Mutations at the interface between an antibody Fv and a Micromonospora DUF1508 domain-containing protein

Target sequence: MTVQRSGGLAGVTQEIVVESDGRWRYRVSRGRDAGTAKTGRLNAAQLKRLHLLLGDPSFGSAFYPRSCADGFHYSLRTGQRRVEWDDCGRGNPAEVVRAIVALLTDVTAF

Starting Fv sequence: VH: EVQLVESGGGLVQPGGSLRLSCAASGYTFSSYRIHWVRQAPGKGLEWVGYNTPENGYTNYNEKFKGRFTISSDKSKNTAYLQMNSLRAEDTAVYYCSRISNKGNKVYWGQGTLVTVSS VL: DIQMTQSPSSLSASVGDRVTITCRASQAIVLVLAWYQQKPGKAPKLLIYSADRLQTGVPSRFSGSGSGTDFTLTISSLQPEDFATYYCQELLNFPWTFGQGTKVEIK

Folding the sequences together gives this model.
Amino acid sequence: MTVQRSGGLAGVTQEIVVESDGRWRYRVSRGRDAGTAKTGRLNAAQLKRLHLLLGDPSFGSAFYPRSCADGFHYSLRTGQRRVEWDDCGRGNPAEVVRAIVALLTDVTAF
Amino acid sequence: EVQLVESGGGLVQPGGSLRLSCAASGYTFSSYRIHWVRQAPGKGLEWVGYNTPENGYTNYNEKFKGRFTISSDKSKNTAYLQMNSLRAEDTAVYYCSRISNKGNKVYWGQGTLVTVSS
Amino acid sequence: DIQMTQSPSSLSASVGDRVTITCRASQAIVLVLAWYQQKPGKAPKLLIYSADRLQTGVPSRFSGSGSGTDFTLTISSLQPEDFATYYCQELLNFPWTFGQGTKVEIK
């Protein structure tokens, strides 16, 4: 599973990759410049919570139109599912997608 | 060239209301958020909130939620800050700004002074 | 919410001095930080974006450095026009927050 957030002044990109066994890799870059990289592992409870969210019936692929040119753009990919949205407005993604991002923000370097 | 011009500031009594305007020109208004930032005399900068003109969404610093309303009118290329239940501590210069978290294009108006005094 | 703490709150310096201003975030903000200059009666002016990128038209004596939580603005040789108040701003999470400012005065 991969979540990216890109934008900000000078196009900063943050990426978190979470493997099926709960290992994760976090990377920050700015254009072609290498940035911060960190790794870790979800504990069993966190991994179970992530899998429950990924299996939620309301979670499906969606592409939301951009609401502004100057916001952060988000991309979540897992298997064949892809969700894209921006932060310029009301939450466009399903609540379960927001919950996945919130979990990763809370328990990883994302 | 991008221009932002605030207006509507002035003297108002505590408990009163005031609406500020931010007239924007030189860019596609609906494509960028408009932020409001204030600065009390001799003090630092404080983010008030933003409006997304394309969809009408607003986000507020929790400190001002309930008293301040941010909006815009795409047909007039204008953003608004409605301030209600004003207090002496709301005395400040109020700026509108296009502060992008994408790229380096940042524009500020010259500000409009709001004075809340008996 | 992210707190931005600037240091010092004020300083006195002479023309030609090297001036260093620091900004600390209460949590990591990656590189999503800007530096502004503000002169009395004027709106803030962007100097540095993305922590270390110089804005077009800003003199090369200004530079930024840092990442994560600790950031620095440096003026390598202070000029008369540089007497102003300087602010950092994080732009990662709402509410966006500014440092409390650093006033640079002539000695």
């Amino acid at each position: 599973m991969t979540v990216q957030r890109s934008g900000g002044l000078a196009g900063v990109t943050q990426e978190i990759v979470v493997e099926s066994d709960g290992r994760w890799r976090y990377r920050v870059s700015r254009g072609r410049d290498a940035g911060t990289a960190k790794t870790g592992r979800l504990n069993a409870a966190q991994l179970k919570r992530l899998h429950l969210l990924l299996g939620d019936p309301s979670f499906g692929s969606a592409f939301y139109p951009r609401s502004c040119a100057d916001g952060f753009h988000y991309s979540l990919r897992t298997g064949q599912r892809r969700v894209e949205w921006d932060d310029c407005g009301r939450g466009n993604p399903a609540e379960v997608v927001r919950a996945i991002v919130a979990l990763l923000t809370d328990v990883t370097a994302f | 060239e991008v221009q932002l011009v605030e207006s509507g500031g002035g003297l108002v009594q505590p408990g009163g209301s005031l609406r500020l305007s931010c007239a924007a020109s030189g860019y596609t208004f609906s494509s960028y958020r408009i932020h409001w930032v204030r600065q009390a005399p001799g003090k630092g900068l404080e983010w008030v909130g933003y409006n997304t003109p394309e969809n009408g969404y607003t986000n507020y610093n929790e400190k001002f939620k309930g008293r301040f309303t941010i909006s815009s009118d795409k047909s007039k290329n204008t953003a608004y800050l409605q301030m209600n239940s004003l207090r002496a501590e709301d005395t400040a210069v109020y700026y509108c700004s296009r502060i992008s978290n994408k790229g380096n294009k940042v524009y500020w108006g010259q500000g409009t002074l709001v004075t809340v005094s008996s | 919410d992210i707190q931005m703490t600037q240091s010092p709150s004020s300083l006195s310096a002479s023309v030609g001095d090297r001036v260093t201003i620091t900004c600390r975030a209460s949590q990591a903000i990656v590189l999503v930080l800007a530096w502004y200059q503000q002169k009395p009666g004027k709106a803030p002016k962007l100097l540095i974006y993305s922590a270390d990128r110089l804005q077009t038209g800003v003199p090369s004596r200004f530079s930024g450095s840092g990442s994560g939580t600790d950031f620095t603005l440096t003026i390598s040789s202070l000029q008369p026009e540089d007497f102003a108040t300087y602010y950092c701003q994080e732009l990662l999470n709402f509410p966006w927050t500014f440092g409390q400012g650093t006033k640079v005065e002539i000695k």

The site spans target strand residues R5, G7, V12, Q14, Y26, V28, R30 and D33, and loop residues 8–10, 66–72 and 87–90. The heavy chain (HC) mainly faces the latter two loops, while the light chain (LC) covers the strands, L9, A10 and F72. Numbering is sequential along each chain and follows no antibody scheme. All structures and binding effects described here are computed predictions, not measurements. Each variant is compared with its parent, the best design up to that point.

1. HC S30R, in CDR-H1, leaves predicted binding essentially unchanged. The serine only grazes target S67 and the arginine finds no steady partner, suggesting a peripheral position. The parent is kept.

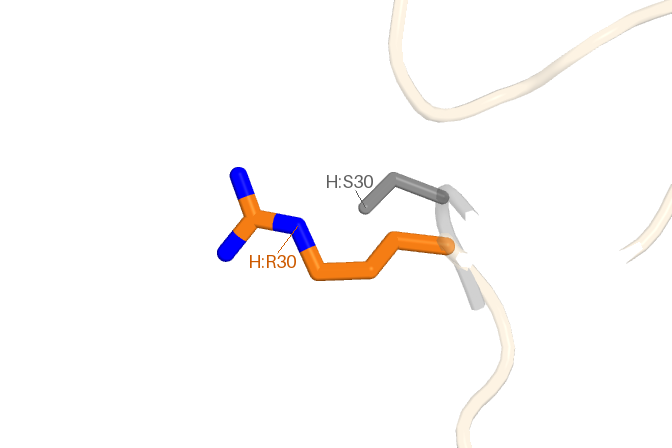
HC S30R, with no target residue near enough to draw, in the close-up colours of gray for the old side chain, orange for the new and blue for the target. The close-ups each come from a single predicted structure, whose polar contacts are dashed; the discussion ignores those that don't recur across predictions.

2. HC R33Y, in CDR-H1, is predicted to destabilize the complex. The arginine forms salt bridges with target D70 and D87, hydrogen-bonds with D70 and rests against C68 and C88. The variant cannot be placed confidently, plausibly because neutral tyrosine leaves the two carboxylates without a countercharge. The arginine stays.

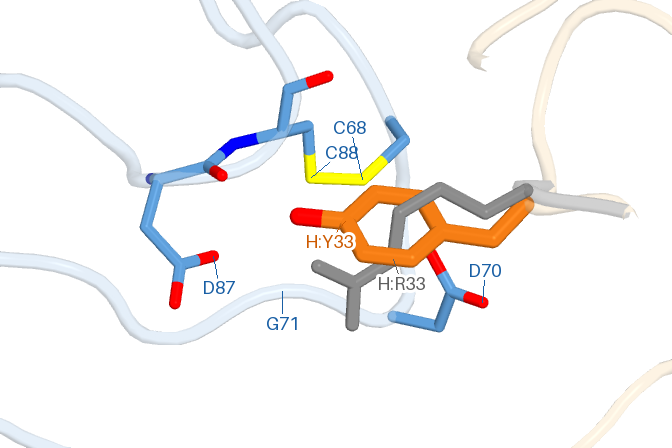
HC R33Y laid onto the parent's pose, with target C68, D70, D87 and C88.

3. LC Y49V, in the framework, comes out ahead in the prediction and becomes the parent. Tyrosine lies against target L9 and A10, whereas the smaller valine keeps only the nonpolar contact with L9. HC R33 also loses a hydrogen bond to the target D70 backbone, and HC N101 leaves G8, so the contacts do not explain the gain.

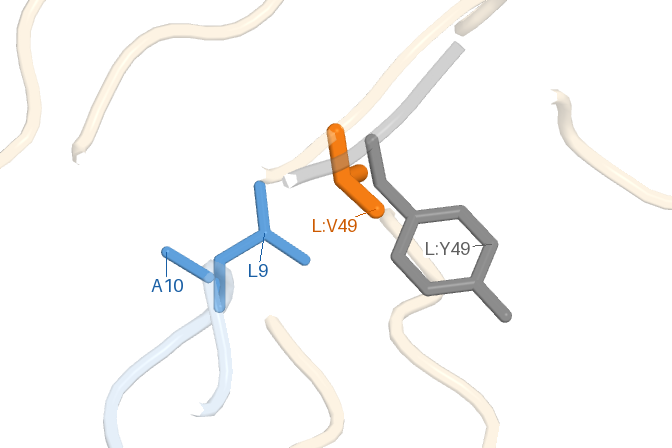
LC Y49V beside target L9 and A10.

4. HC Y57H, in CDR-H2, is expected to be a much weaker binder and is discarded. The tyrosine packs against target R90, and with histidine no reliable pose emerges. A smaller, more polar ring may offer the arginine a poorer surface.

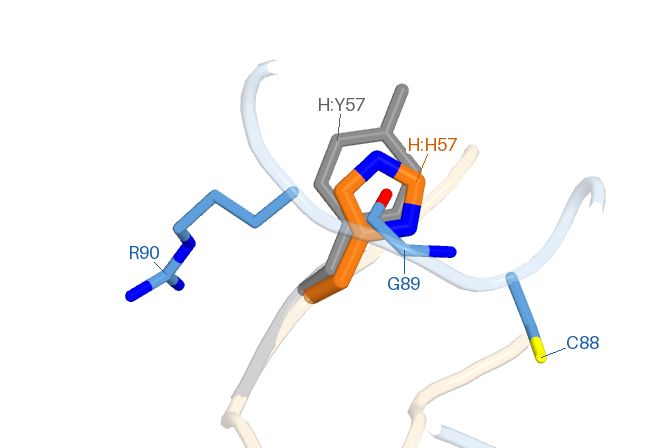
HC Y57H laid onto the parent's pose, near target C88, G89 and R90.

5. HC R33G + HC Y50V is predicted to diminish binding sharply and is rejected. Glycine cannot form the salt bridges to target D70 and D87, and valine, in CDR-H2, lacks the hydroxyl with which tyrosine bonds to the D87 backbone. The variant has no dependable pose, and the two mutations' effects cannot be separated.

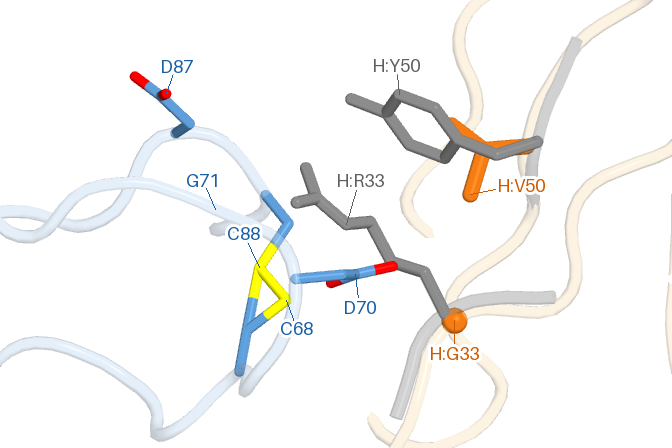
HC R33G + HC Y50V with target C68, D70, D87 and C88.

6. HC N55D, in CDR-H2, comes out level with the parent, which is retained. Both residues hydrogen-bond with target S67 and R90. Aspartate gives up a bond to the C88 backbone but adds packing and a backbone bond at R90, apparently an even exchange.

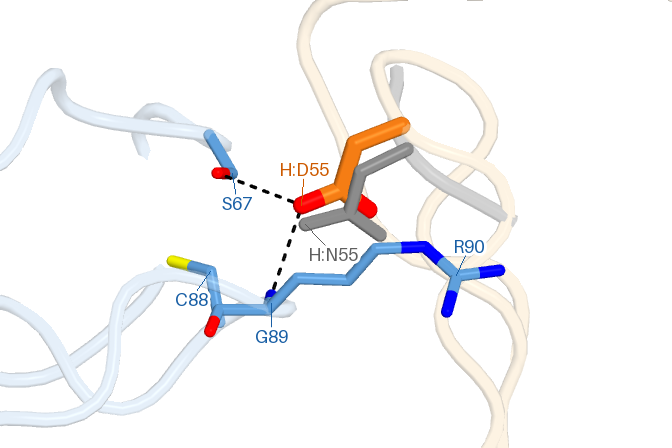
HC N55D among target S67, C88, G89 and R90.

7. HC Y57N falls far behind in the prediction and is dropped. As with histidine, the ring that covers target R90 is replaced and the pose becomes uncertain. Both results suggest that a small polar side chain cannot stand in for tyrosine's broad aromatic face.

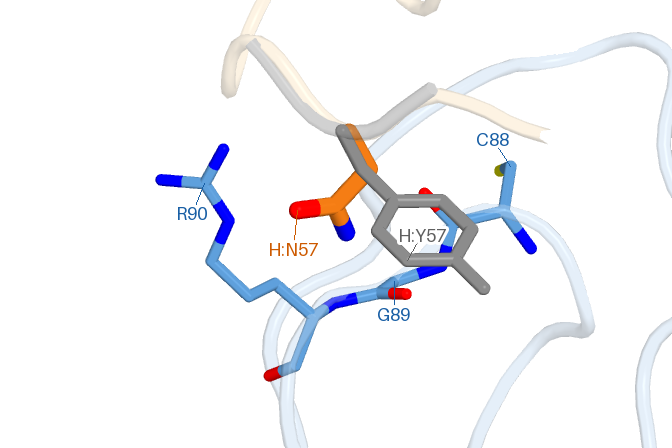
HC Y57N laid onto the parent's pose, near target C88, G89 and R90.

8. LC L92N, in CDR-L3, is predicted to stabilize the complex and is carried forward. Leucine packs against target F72, while asparagine hydrogen-bonds to R5 through both its backbone and its side chain. Polar pairing with this arginine seems to be worth more than the hydrophobic contact it replaces.

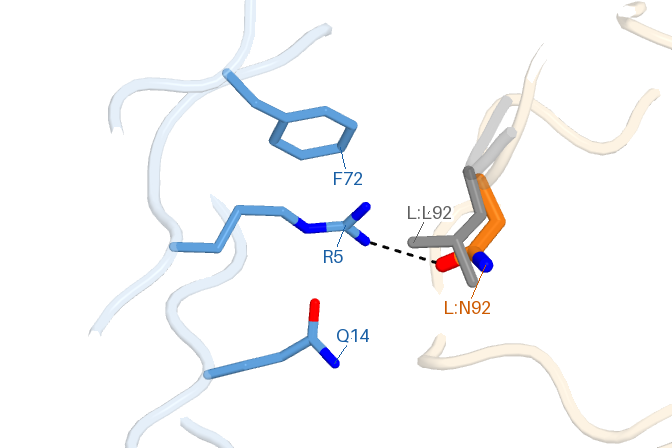
LC L92N with target R5, Q14 and F72.

9. HC I99L + LC V49Y + LC R53Y is expected to be a weaker binder, so the parent stands. In CDR-H3, isoleucine packs against target L9 and D70, but the differently branched leucine merely brushes D70. LC Y49 keeps the L9 contact, and LC Y53, in CDR-L2, lies against A10 and R30 without the former like-charge pairing with R30. Elsewhere HC V106 leaves L9 and LC S50 loses a hydrogen bond to R30, although HC R33 and HC N101 gain bonds. Looser packing around target L9 may contribute, but no mutation is isolated.

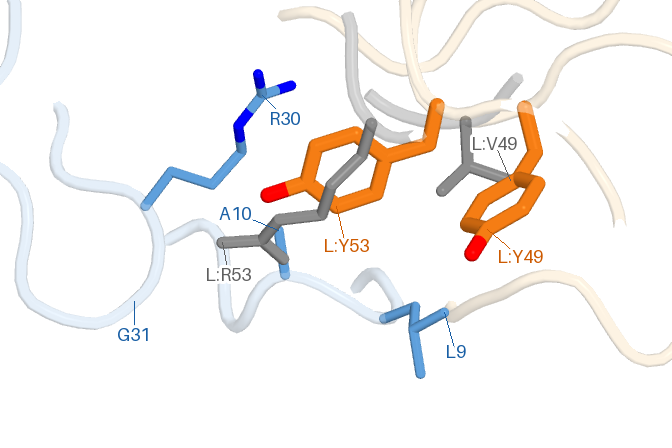
LC R53Y and LC V49Y near target L9, A10 and R30.

10. HC E54K + LC V32H + LC R53Y is predicted to boost binding, and all three mutations enter the parent. The lysine, in CDR-H2, stays against target S67 and adds a hydrogen bond to the R66 backbone. The histidine, in CDR-L1, keeps valine's packing on F72 and trades a V12 contact for a hydrogen bond to Q14. The tyrosine has no steady contact here but removes a positive charge beside target R30. Any of these changes could underlie the gain.

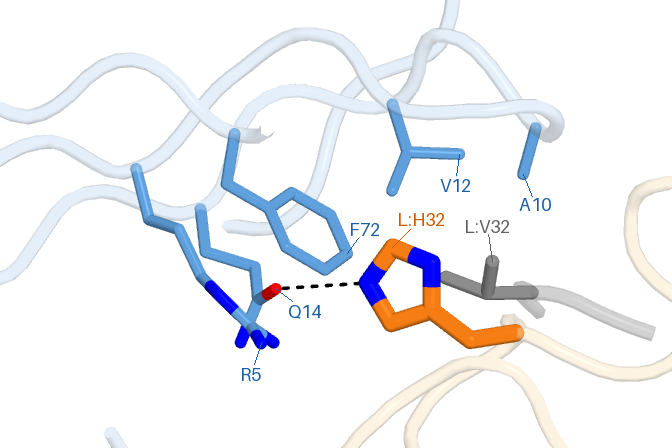
LC V32H with target V12, Q14 and F72.

11. HC K54L + HC Y57D + LC S50I comes out behind in the prediction and is set aside. Leucine still touches target S67 but cannot bond to the R66 backbone, and aspartate meets R90 without an aromatic ring. Isoleucine, in CDR-L2, packs against A10 and R30 but lacks the serine's backbone hydrogen bond to R30. HC Y50 and HC T52 also lose their bonds to the target D87 and C88 backbone, so the cost may be spread over several polar contacts.

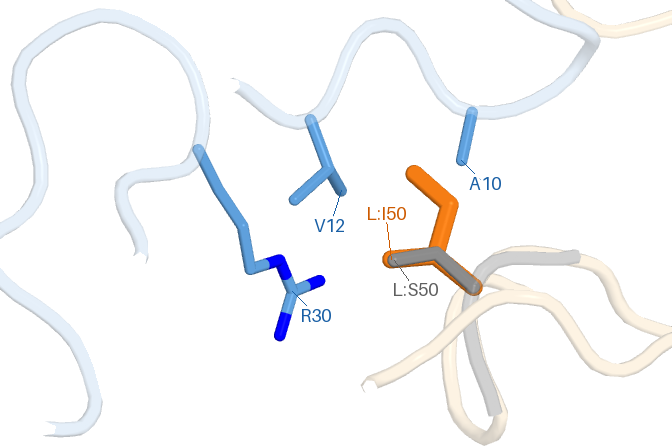
LC S50I beside target A10, V12 and R30.

12. HC Y32F + LC V49Q is predicted to diminish binding and is not retained. Phenylalanine, in CDR-H1, preserves tyrosine's packing on target A69 and D70, whereas polar glutamine scarcely reaches L9. CDR-H3 gains a bond to target G8 but loses others to the L9 and A69 backbone, and HC I99 no longer packs on L9. Poorer burial of that leucine is a plausible cause, though neither mutation is tested alone.

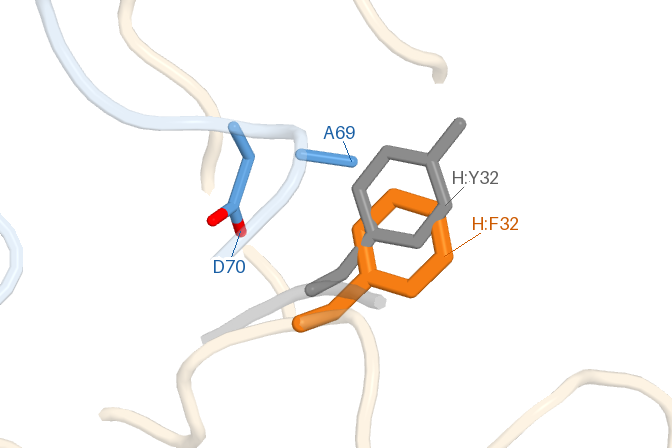
HC Y32F against target A69 and D70.

13. HC R33H + HC N55L + LC F94Y is predicted to destabilize the complex severely and is rejected. No trustworthy pose is obtained. Histidine is shorter than arginine and mostly neutral, a poor partner for target D70 and D87, and leucine cannot reproduce the asparagine's bonds to S67 and C88. LC F94, in CDR-L3, only skims D87 in the parent. The result fits the other replacements of HC R33 without isolating that position.

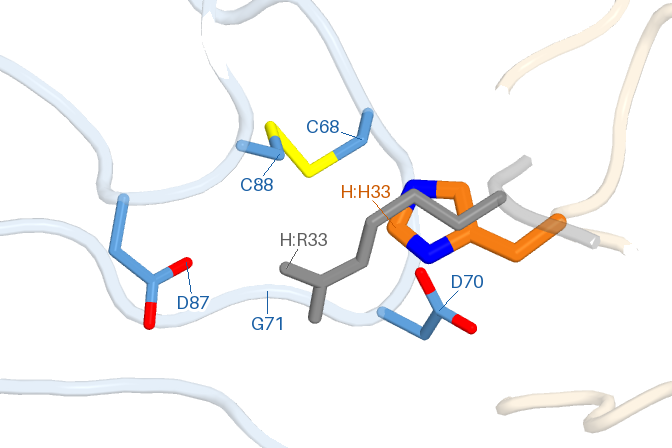
HC R33H with target C68, D70, D87 and C88.

14. HC N55R + HC Y57F + HC V106T is expected to bind more weakly, leaving the parent in place. Arginine merely rests against target S67, losing the hydrogen bonds to S67 and C88, and threonine, in CDR-H3, gives up valine's contact with L9. Phenylalanine still covers R90 and also touches G89, which hints that the cost lies with the other two mutations.

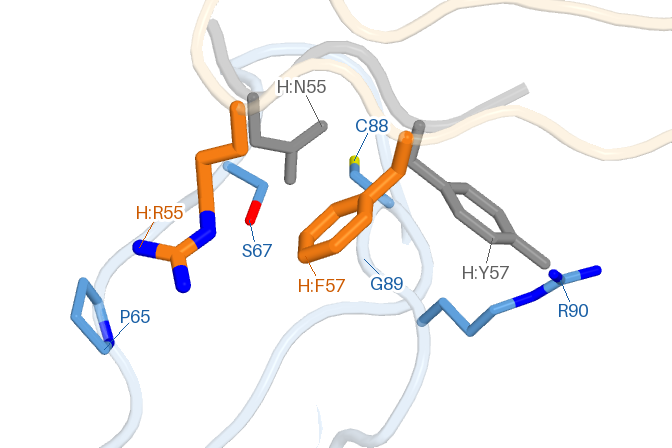
HC N55R and HC Y57F near target S67, C88, G89 and R90.

15. HC G103E + LC V49Y is expected to be a stronger binder and becomes the parent. Neither glycine nor glutamate at this CDR-H3 position contacts the target steadily, while the restored tyrosine covers A10 as well as L9. HC R33 regains its bond to the target D70 backbone, HC N101 packs on G8 but loses its bond to A69, HC N104 shifts its bond from L9 to A10, and HC V106 leaves L9. Since valine is favored over tyrosine in variant 3, either the preference depends on the surrounding residues or the glutamate helps indirectly.

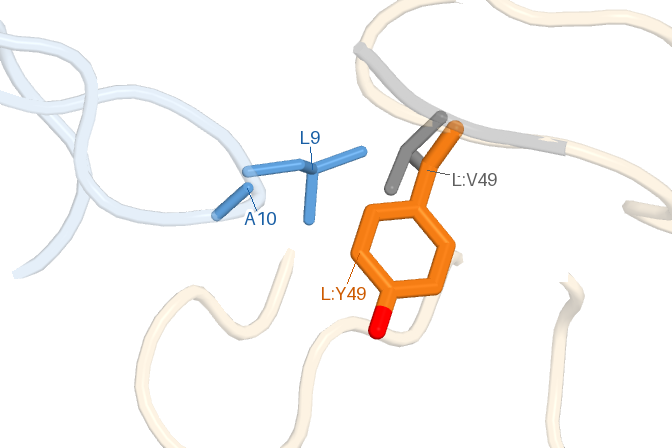
LC V49Y beside target L9 and A10.

16. HC I99V makes no appreciable difference to predicted binding, and the parent is kept. Both β-branched side chains pack on target L9, which may explain the tolerance, although LC Y53 loses a hydrogen bond to target D33.

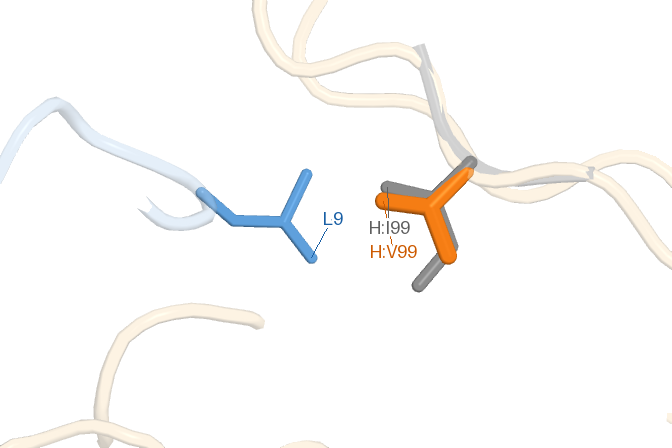
HC I99V against target L9.

The best design overall is variant 15, which has a confidently modelled interface and is expected to be a far stronger binder than the starting Fv. It carries HC E54K + HC G103E + LC V32H + LC R53Y + LC L92N, with LC 49 returned to tyrosine.

Final Fv sequence: VH: EVQLVESGGGLVQPGGSLRLSCAASGYTFSSYRIHWVRQAPGKGLEWVGYNTPKNGYTNYNEKFKGRFTISSDKSKNTAYLQMNSLRAEDTAVYYCSRISNKENKVYWGQGTLVTVSS VL: DIQMTQSPSSLSASVGDRVTITCRASQAIVLHLAWYQQKPGKAPKLLIYSADYLQTGVPSRFSGSGSGTDFTLTISSLQPEDFATYYCQELNNFPWTFGQGTKVEIK

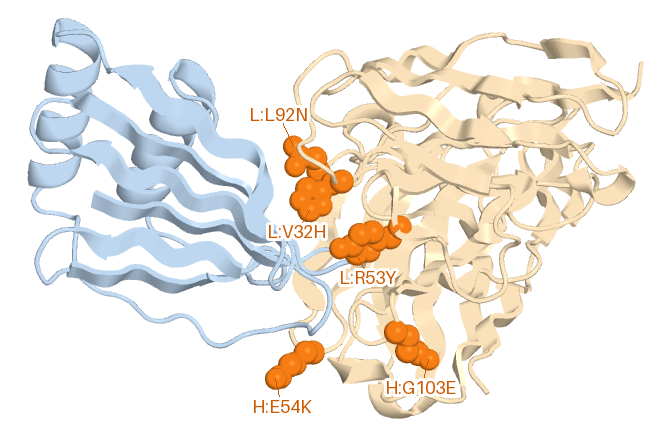
The final complex, with the target pale blue, the Fv pale orange and side chains that differ from the start as orange spheres.

Against this target, the predictions favor arginine at HC 33 to pair with target D70 and D87, and tyrosine at HC 57 to cover R90. Around these they favor hydrogen-bonding side chains at HC 50, 52 and 55 for target S67 and the D87–C88 backbone, with asparagine or aspartate serving at HC 55. Target L9 appears to suit nonpolar packing, from isoleucine or valine at HC 99 and, depending on context, tyrosine or valine at LC 49. Asparagine at LC 92 is favored opposite target R5, while LC S50 and LC D52 engage R30 in the final model. HC K54, LC H32 and LC Y53 are supported only as a group, and HC E103 only alongside LC Y49. The predictions argue most clearly against replacing HC R33 or putting small polar residues at HC 57, and more tentatively against thinning the packing around target L9.